# Side-chain swaps in a nanobody against RumA

The target is 23S rRNA (uracil-5-)-methyltransferase RumA, from the Bacteroidota/Chlorobiota group.

Target sequence: MVNLVTSEDRPELVRELSDALLEAFPAITTVINNINDRPTPTAVGRYEHILHGPGYITDHIGPYEFEIGANAFFQTNTRQAERLYDVARRYAEIQAGDTLYDLYCGVGTLTLFLSDKASNVLGIELSEVAIGNARQNAKKNGVKNVDFLQGDIQEVFKEEVVSRHGMPDCLITDPPRAGMHPDVVDQLNKLKVPKMVYVSCNSATMARDLKKLNEVYCIEEIQPVDMFPQTYHIETVARLRLK

Starting nanobody, numbered sequentially rather than by an antibody scheme: QVQLVESGGGPVEAGGSLRLSCAASGRTFDIDVFAWFRQAPGKEREFLSVLMWEDGSASIADSVKGRFTMSRDPAKITVYLQMNGLKPEDTAVYYCAATERRLARLPGLTFLYVDWGQGTQVTVSS

The two are predicted to dock like this:
């Protein structure tokens, strides 16, 4: 049984995700959808003061600041990004002393959002521009427990890197539309990471990757998040735990 | 590498219209999001619009809503900014930007975009 948790009733989007899961996992006999319409626990009062002019909207997301324009479109997207990051944080369950890996870390926004609870963090990203921006973001925010590596994840994410940076207690992966390289999935199955979170923009490649990961990991919960309400684009977050 | 080439800028009279184009070439497989920004002299870059490449859906900044629209041509891997009712305050260099959706979760932040065009000048005379 797989439980799809959503914040509102989105039957078309839930069906697309369910169909991808059922194709990837033929043994699934039951898929249910639970709707959780609870409001987010974000700092709503701060948004109201900043939202009336050009200002800082993301300074309400933990101790880290990201400059966002005061446009109403941006404010809506900020709330959806906060929901996505809050789901990822809840699923990660980072404990003090944990080593965190962030695969496909991009410009390091989620990396920094999660870093305050971890002992050390490693971010890996292919894009040289994105990694440069990630390092700048860490510096601007005074974050010192994060290392960023530029390169193909399938080439970088190997035994040498793990021995240098420590075994991950928690791992976030946020791959592009193509999903993860098969060698990256194989490495994750070899490492047997206790706590893993998969963030996806593509339900089909996510389902493919989850099928291989399910050889070693339980897929405990999956939550779709509507990232662009005006455009109806969905991101999906999966909680995985070692079997 | 992705190359973004803007065109269609130039001088225009107040009240007039222009259509900007941004053609993408190179390794375009990973582009999910296009955006338009502008930068007036002595000011920071201002977000104008974002388009999701997959379905062509777009959103426009409130400052230009009702005057500007964003669209695409999937066959040419090209996005457009249609600018109507132009004002002298619209004088700026207009930039096209692109990135993956996972990077642009907060689409107004310039540092989330990994590919940028060289810009095209729009000059609106009074």
């Amino acid at each position: 049984m797989v439980n799809l948790v959503t914040s509102e009733d989105r039957p078309e989007l839930v069906r697309e995700l369910s169909d991808a899961l059922l194709e990837a996992f033929p043994a699934i006999t039951t898929v249910i959808n639970n709707i959780n319409d609870r409001p987010t626990p974000t700092a709503v009062g701060r948004y109201e003061h900043i939202l009336h002019g050009p200002g800082y909207i993301t300074d309400h997301i933990g101790p880290y600041e990201f400059e966002i324009g005061a446009n109403a479109f941006f404010q809506t997207n900020t709330r959806q990004a906060e929901r996505l990051y809050d789901v990822a944080r809840r699923y990660a369950e980072i404990q003090a002393g944990d080593t965190l890996y962030d695969l496909y870390c991009g410009v390091g926004t989620l990396t920094l959002f999660l870093s305050d609870k971890a002992s050390n963090v490693l971010g890996i990203e292919l894009s040289e521009v994105a990694i440069g921006n990630a390092r700048q973001n860490a510096k601007k925010n005074g974050v010192k427990n994060v290392d960023f590596l530029q390169g193909d994840i399938q080439e970088v994410f190997k035994e040498e890197v793990v021995s240098r940076h420590g075994m991950p207690d928690c791992l976030i992966t946020d791959p592009p539309r193509a999903g993860m390289h098969p060698d990256v999935v194989d490495q994750l199955n070899k490492l047997k990471v206790p706590k893993m979170v998969y963030v996806s923009c593509n339900s089909a490649t996510m389902a493919r990757d989850l099928k291989k990961l399910n050889e070693v990991y339980c897929i405990e919960e999956i939550q779709p998040v509507d990232m662009f309400p005006q455009t109806y684009h969905i991101e999906t977050v999966a909680r995985l735990r070692l079997k | 590498q992705v190359q973004l080439v803007e065109s269609g800028g130039g001088p225009v009279e107040a009240g007039g219209s222009l259509r900007l184009s941004c053609a993408a070439s190179g390794r375009t497989f990973d582009i999910d999001v296009f955006a338009w920004f502008r930068q007036a002299p002595g000011k920071e870059r201002e977000f104008l619009s974002v388009l999701m490449w997959e379905d062509g859906s777009a959103s426009i900044a409130d400052s230009v809503k009702g005057r500007f629209t964003m669209s695409r041509d999937p066959a040419k891997i090209t996005v457009y900014l249609q600018m109507n009712g132009l004002k002298p305050e619209d004088t700026a260099v207009y930039y096209c930007a692109a990135t993956e959706r996972r990077l642009a979760r907060l689409p107004g932040l310039t540092f989330l975009y990994v590919d940028w065009g060289q810009g095209t000048q729009v000059t609106v005379s009074s």

All structures and binding outcomes here come from computation, not measurement.

## R105→S and F111→W

With R105→S and F111→W, predicted affinity falls far below that of the running best, the starting design. Binder R105 forms salt bridges with target D174 and E235, while binder F111 lies against target F66, V107, N133 and N137. The mutant has no reliable pose, and either lost charge or added bulk could be responsible.

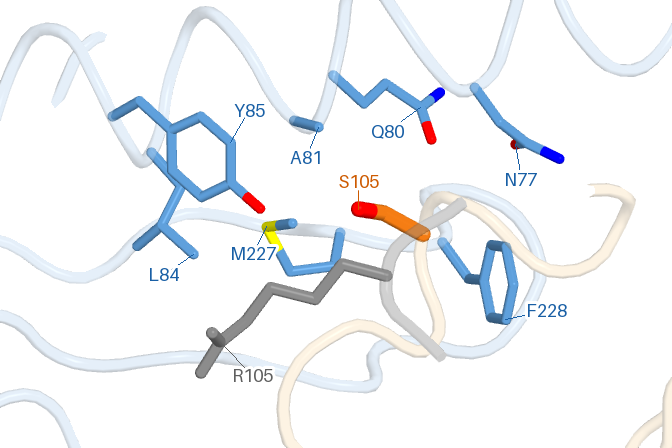
R105→S near target L84, Y85 and M227, with the old side chain gray, the new one orange and target residues blue. Only one of the repeated predictions is pictured each time, with dashes for its possible hydrogen bonds; the text goes by what most predictions agree on, which may be fewer bonds.

## L109→I

In the L109→I mutant, modelled binding is about as strong as in the running best. This CDR3 residue keeps its contact with target I68 and adds F66, while binder S57 loses a hydrogen bond to target H233. Either hydrophobic isomer seems acceptable, and leucine stays.

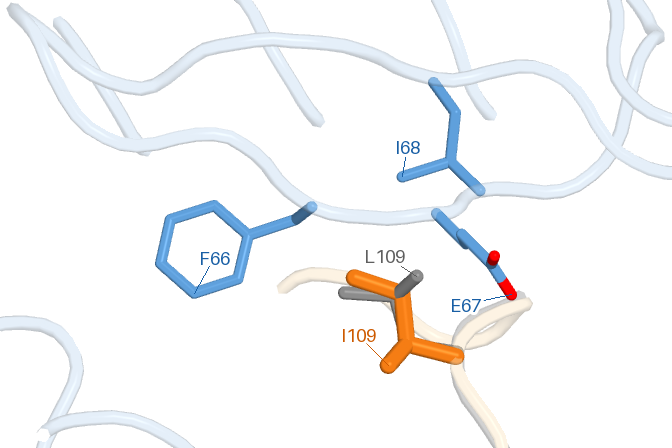
L109→I beside target F66, E67 and I68.

## S59→L and L103→F

Should the binder carry S59→L and L103→F, its affinity is expected to rise. In CDR2, leucine trades a hydrogen bond with target Q230 for packing against F228 and Q230, while keeping F73. In CDR3, phenylalanine reaches beyond target G106 to E125 and A130. Both plausibly bury more surface, though their contributions cannot be separated. This mutant becomes the running best.

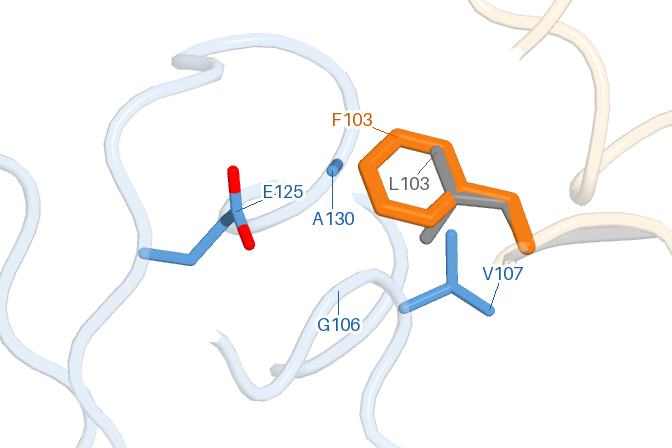
L103→F among target G106, V107, E125 and A130.

## D30→A and R105→Y

The predicted effect of D30→A with R105→Y is detrimental, and neither is kept. Tyrosine preserves the packing on target L84, Y85 and M227, but offers D174 and E235 hydrogen bonds in place of salt bridges. A neutral donor probably serves these acids less well. In CDR1, however, D30's marginal contact and F29's backbone hydrogen bond with target R177 also disappear.

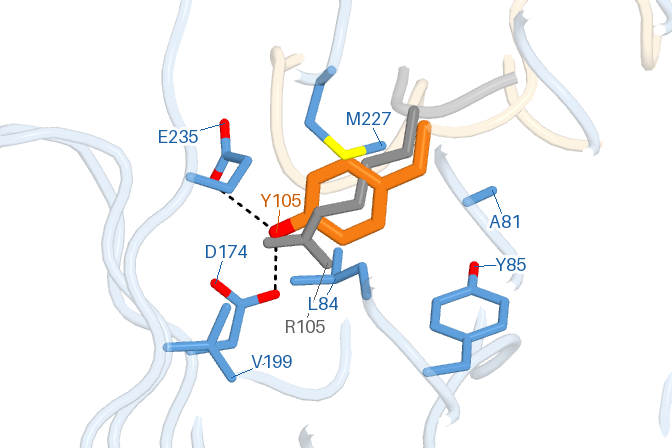
R105→Y near target Y85, D174, M227 and E235.

## R101→I and A104→P

Predicted affinity with R101→I and A104→P drops sharply from the running best, and no dependable pose emerges. Isoleucine cannot reproduce binder R101's salt bridge to target E235 or its hydrogen bond to the I234 backbone. Binder A104 only grazes target F228, but proline could distort CDR3, so the cause is uncertain.

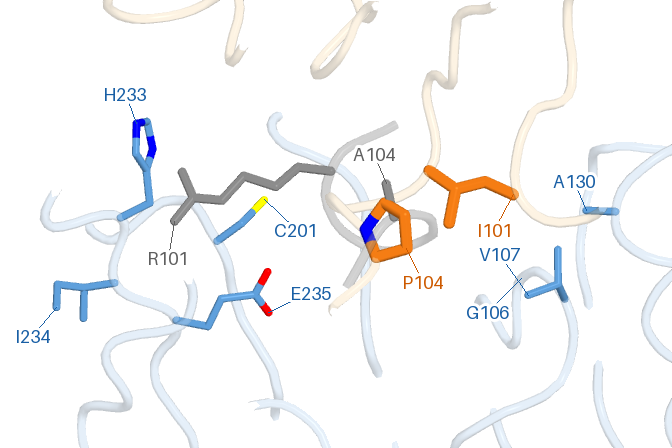
R101→I and A104→P laid onto the earlier pose, near target C201, I234 and E235.

## L59→I

In the L59→I mutant, computed binding roughly matches the running best. Isoleucine keeps target F73 but loses F228 and Q230, and binder S57 again loses its hydrogen bond to target H233. These contacts appear to matter little here. Leucine remains.

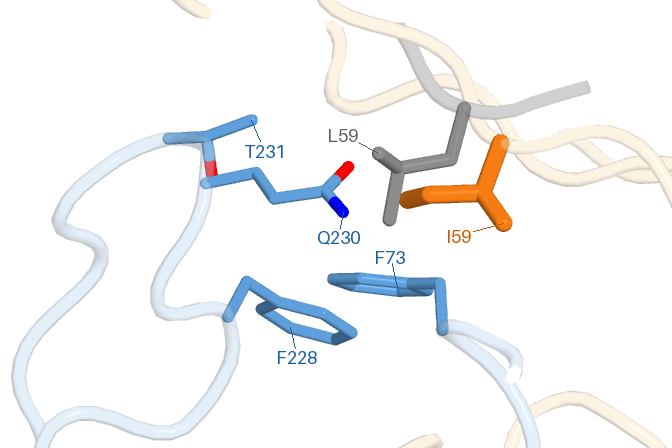
L59→I near target F73, F228, Q230 and T231.

## S57→A and L112→H

If the binder takes S57→A and L112→H, its predicted affinity rises. Alanine still rests on target T231 but gives up the H233 hydrogen bond, which again looks dispensable. Histidine keeps the contact with target V107 and adds a hydrogen bond to T109. Elsewhere, binder D62 and the R105 backbone gain hydrogen bonds, so no single change earns the credit. Both swaps carry forward.

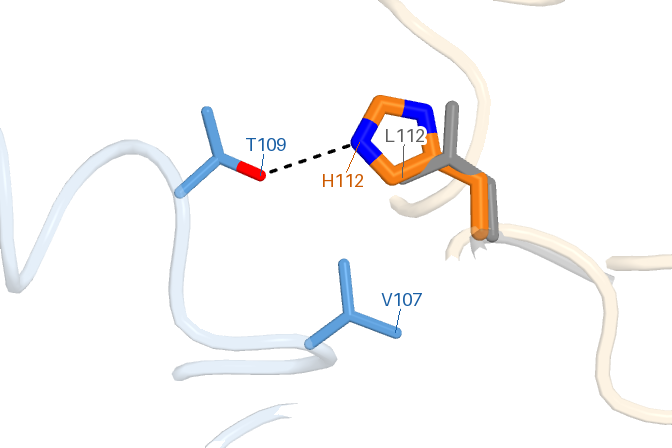
L112→H beside target V107 and T109.

## R102→Y, L106→T and P107→Y

Together, R102→Y, L106→T and P107→Y are strongly detrimental to modelled binding. Binder R102 pairs with target E125 and hydrogen-bonds to the backbones of Y104 and D174. Binder L106 sits on target I61, N77, T78 and A81, and binder P107 on F73, N77 and F228. The mutant cannot be placed with confidence. Lost charge, reduced packing or an altered loop could each contribute.

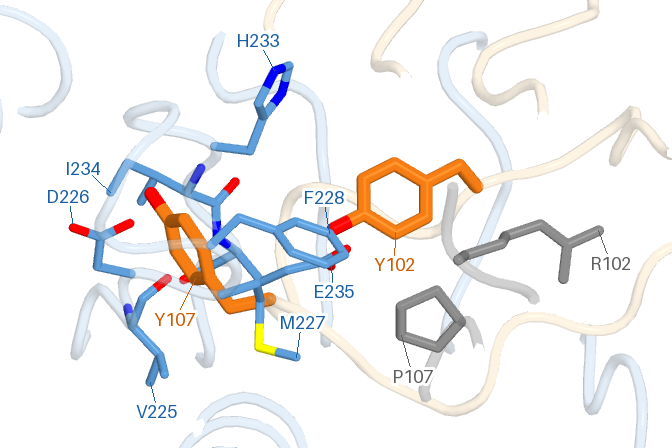
R102→Y and P107→Y laid onto the earlier pose, with target M227, F228, H233 and E235.

## H112→A

With H112→A, predicted affinity improves over the running best. Alanine only brushes target V107 and gives up the T109 hydrogen bond, while binder R101 and R105 also lose hydrogen bonds. The contacts do not explain the gain, though it shows that the histidine is unnecessary in the model. The swap is kept.

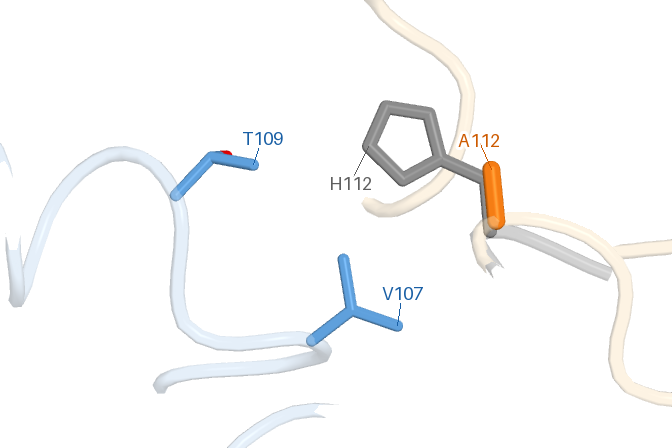
H112→A beside target V107 and T109.

## P107→F

The P107→F mutant is predicted to bind about as tightly as the running best. Phenylalanine retains target N77 and F228, adds F73, and makes a backbone hydrogen bond to N77. The site evidently has room for an aromatic ring without rewarding it, and proline stays.

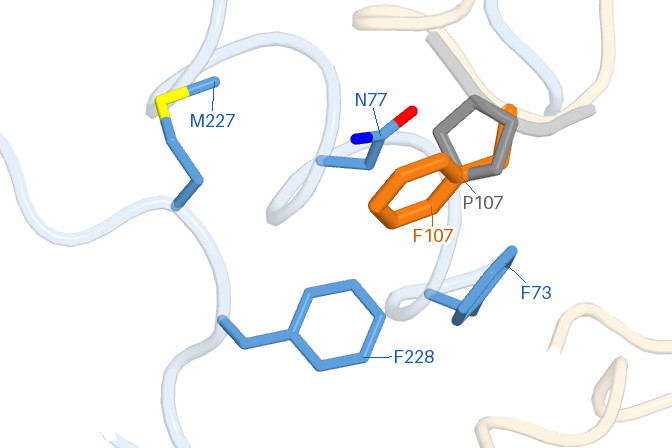
P107→F among target F73, N77, M227 and F228.

## R102→H and Y113→G

Should the binder carry R102→H and Y113→G, its affinity is expected to fall steeply. Histidine is shorter than arginine and mostly neutral, making it a poor substitute in the salt bridge with target E125. Binder Y113 has little contact with target N133, but glycine may loosen CDR3. No trustworthy pose is available to distinguish these explanations.

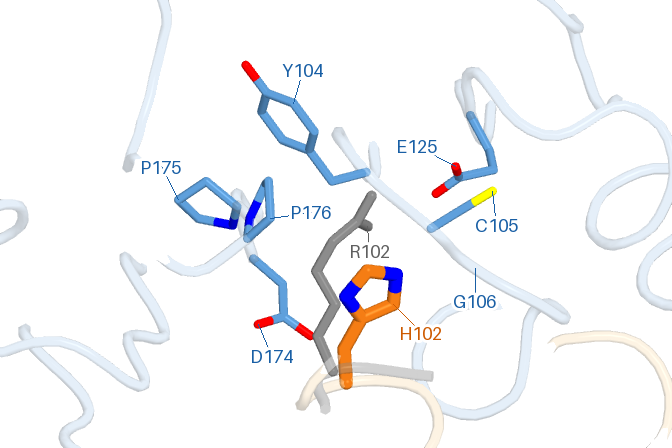
R102→H near target Y104, E125, D174 and P176.

## I31→T, L106→F and F111→L

The computed effect of I31→T, L106→F and F111→L on binding is favorable. Binder position 31 makes no lasting contact before or after. Binder F106 leaves target I61 and T78 and lies on helical A81 and Y85, where aromatic packing may help. Binder L111 gives up target F66 and V107, keeps N137 and its backbone hydrogen bond to N133, and adds Q136. All three enter the running best, their individual effects unresolved.

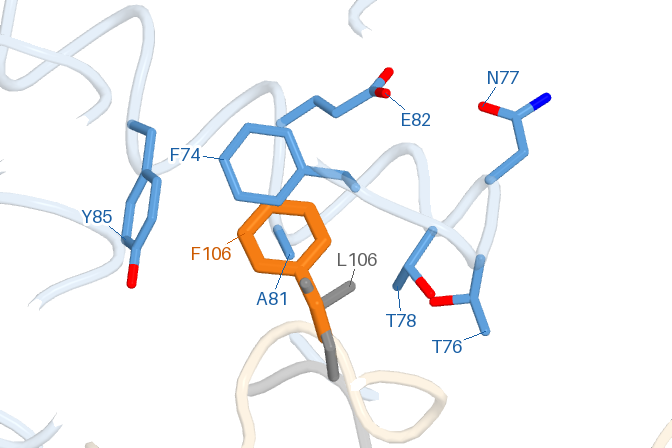
L106→F near target T78, A81 and Y85.

## L59→I, R102→F and V114→I

With L59→I, R102→F and V114→I, predicted affinity is greatly diminished versus the running best. Binder F102 still touches target P176 but loses the E125 salt bridge and the Y104 backbone hydrogen bond. Binder I59 keeps target F228, while binder I114 keeps V129 but loses A130. Since L59→I alone was neutral earlier, the lost arginine is the likeliest cause, though V114→I may contribute.

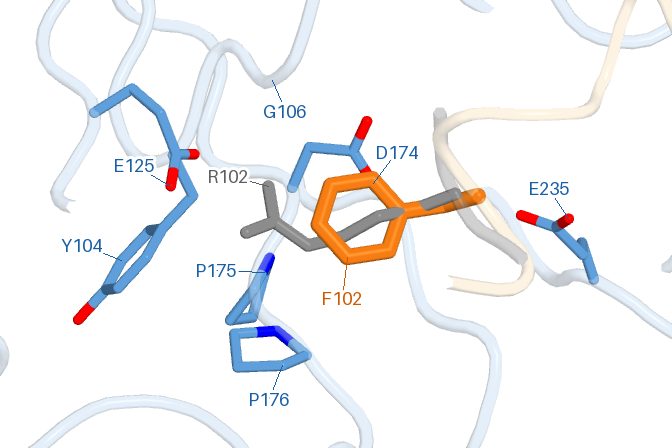
R102→F near target Y104, E125, D174 and P176.

## R105→G and V114→I

In the mutant with R105→G and V114→I, modelled binding is far weaker than in the running best. Binder I114 touches target V129 and A130, just as valine does. Glycine forfeits the salt bridges to target D174 and E235 and nearly all the packing around L84, Y85 and M227. That loss probably dominates, and neither swap is kept.

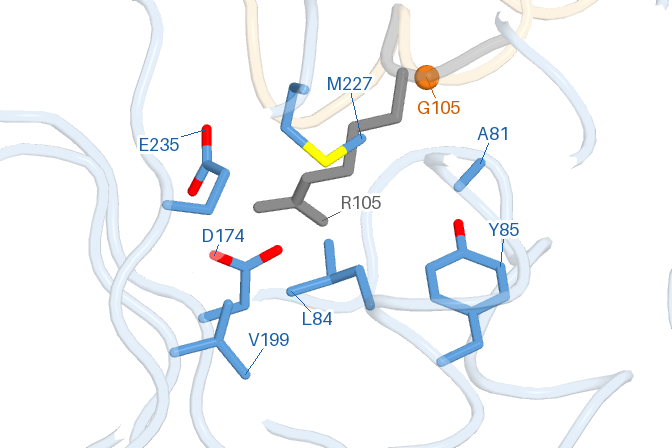
R105→G near target L84, Y85, D174, M227 and E235.

## The resulting design

The overall best carries I31→T, S57→A, S59→L, L103→F, L106→F, F111→L and L112→A. It is predicted to bind far better than the starting design, with a confidently modelled interface.

Final sequence: QVQLVESGGGPVEAGGSLRLSCAASGRTFDTDVFAWFRQAPGKEREFLSVLMWEDGAALIADSVKGRFTMSRDPAKITVYLQMNGLKPEDTAVYYCAATERRFARFPGLTLAYVDWGQGTQVTVSS

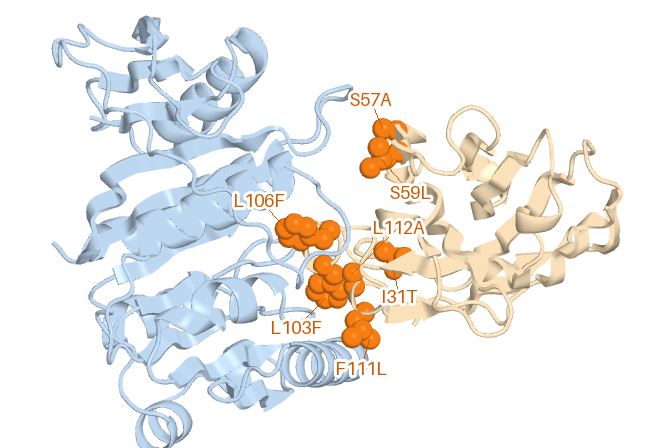
The final complex, with the target pale blue, the binder pale orange and side chains that differ from the start as orange spheres.

## What this target wants from a binder

The predictions favor three CDR3 arginines facing the target's acids: R101 at E235, R102 at E125, and R105 between D174 and E235. Every mutant lacking one fares worse, although each also carries other swaps.

Around these, the predictions favor hydrophobic packing: binder F103 on target G106, V107 and A130, F106 on A81 and Y85, L111 along the N133 helix, and V114 on V129 and A130. In CDR2, binder M52 and L59 cover target F228, while D55 hydrogen-bonds to H233.

Alanine is preferred to histidine at binder position 112 and suffices at 57. Isoleucine at 59 or 109 and phenylalanine at 107 are tolerated without predicted gain. The main thing to avoid is trading an anchoring arginine for a neutral side chain, even one that keeps its packing and hydrogen-bonds to the same acids.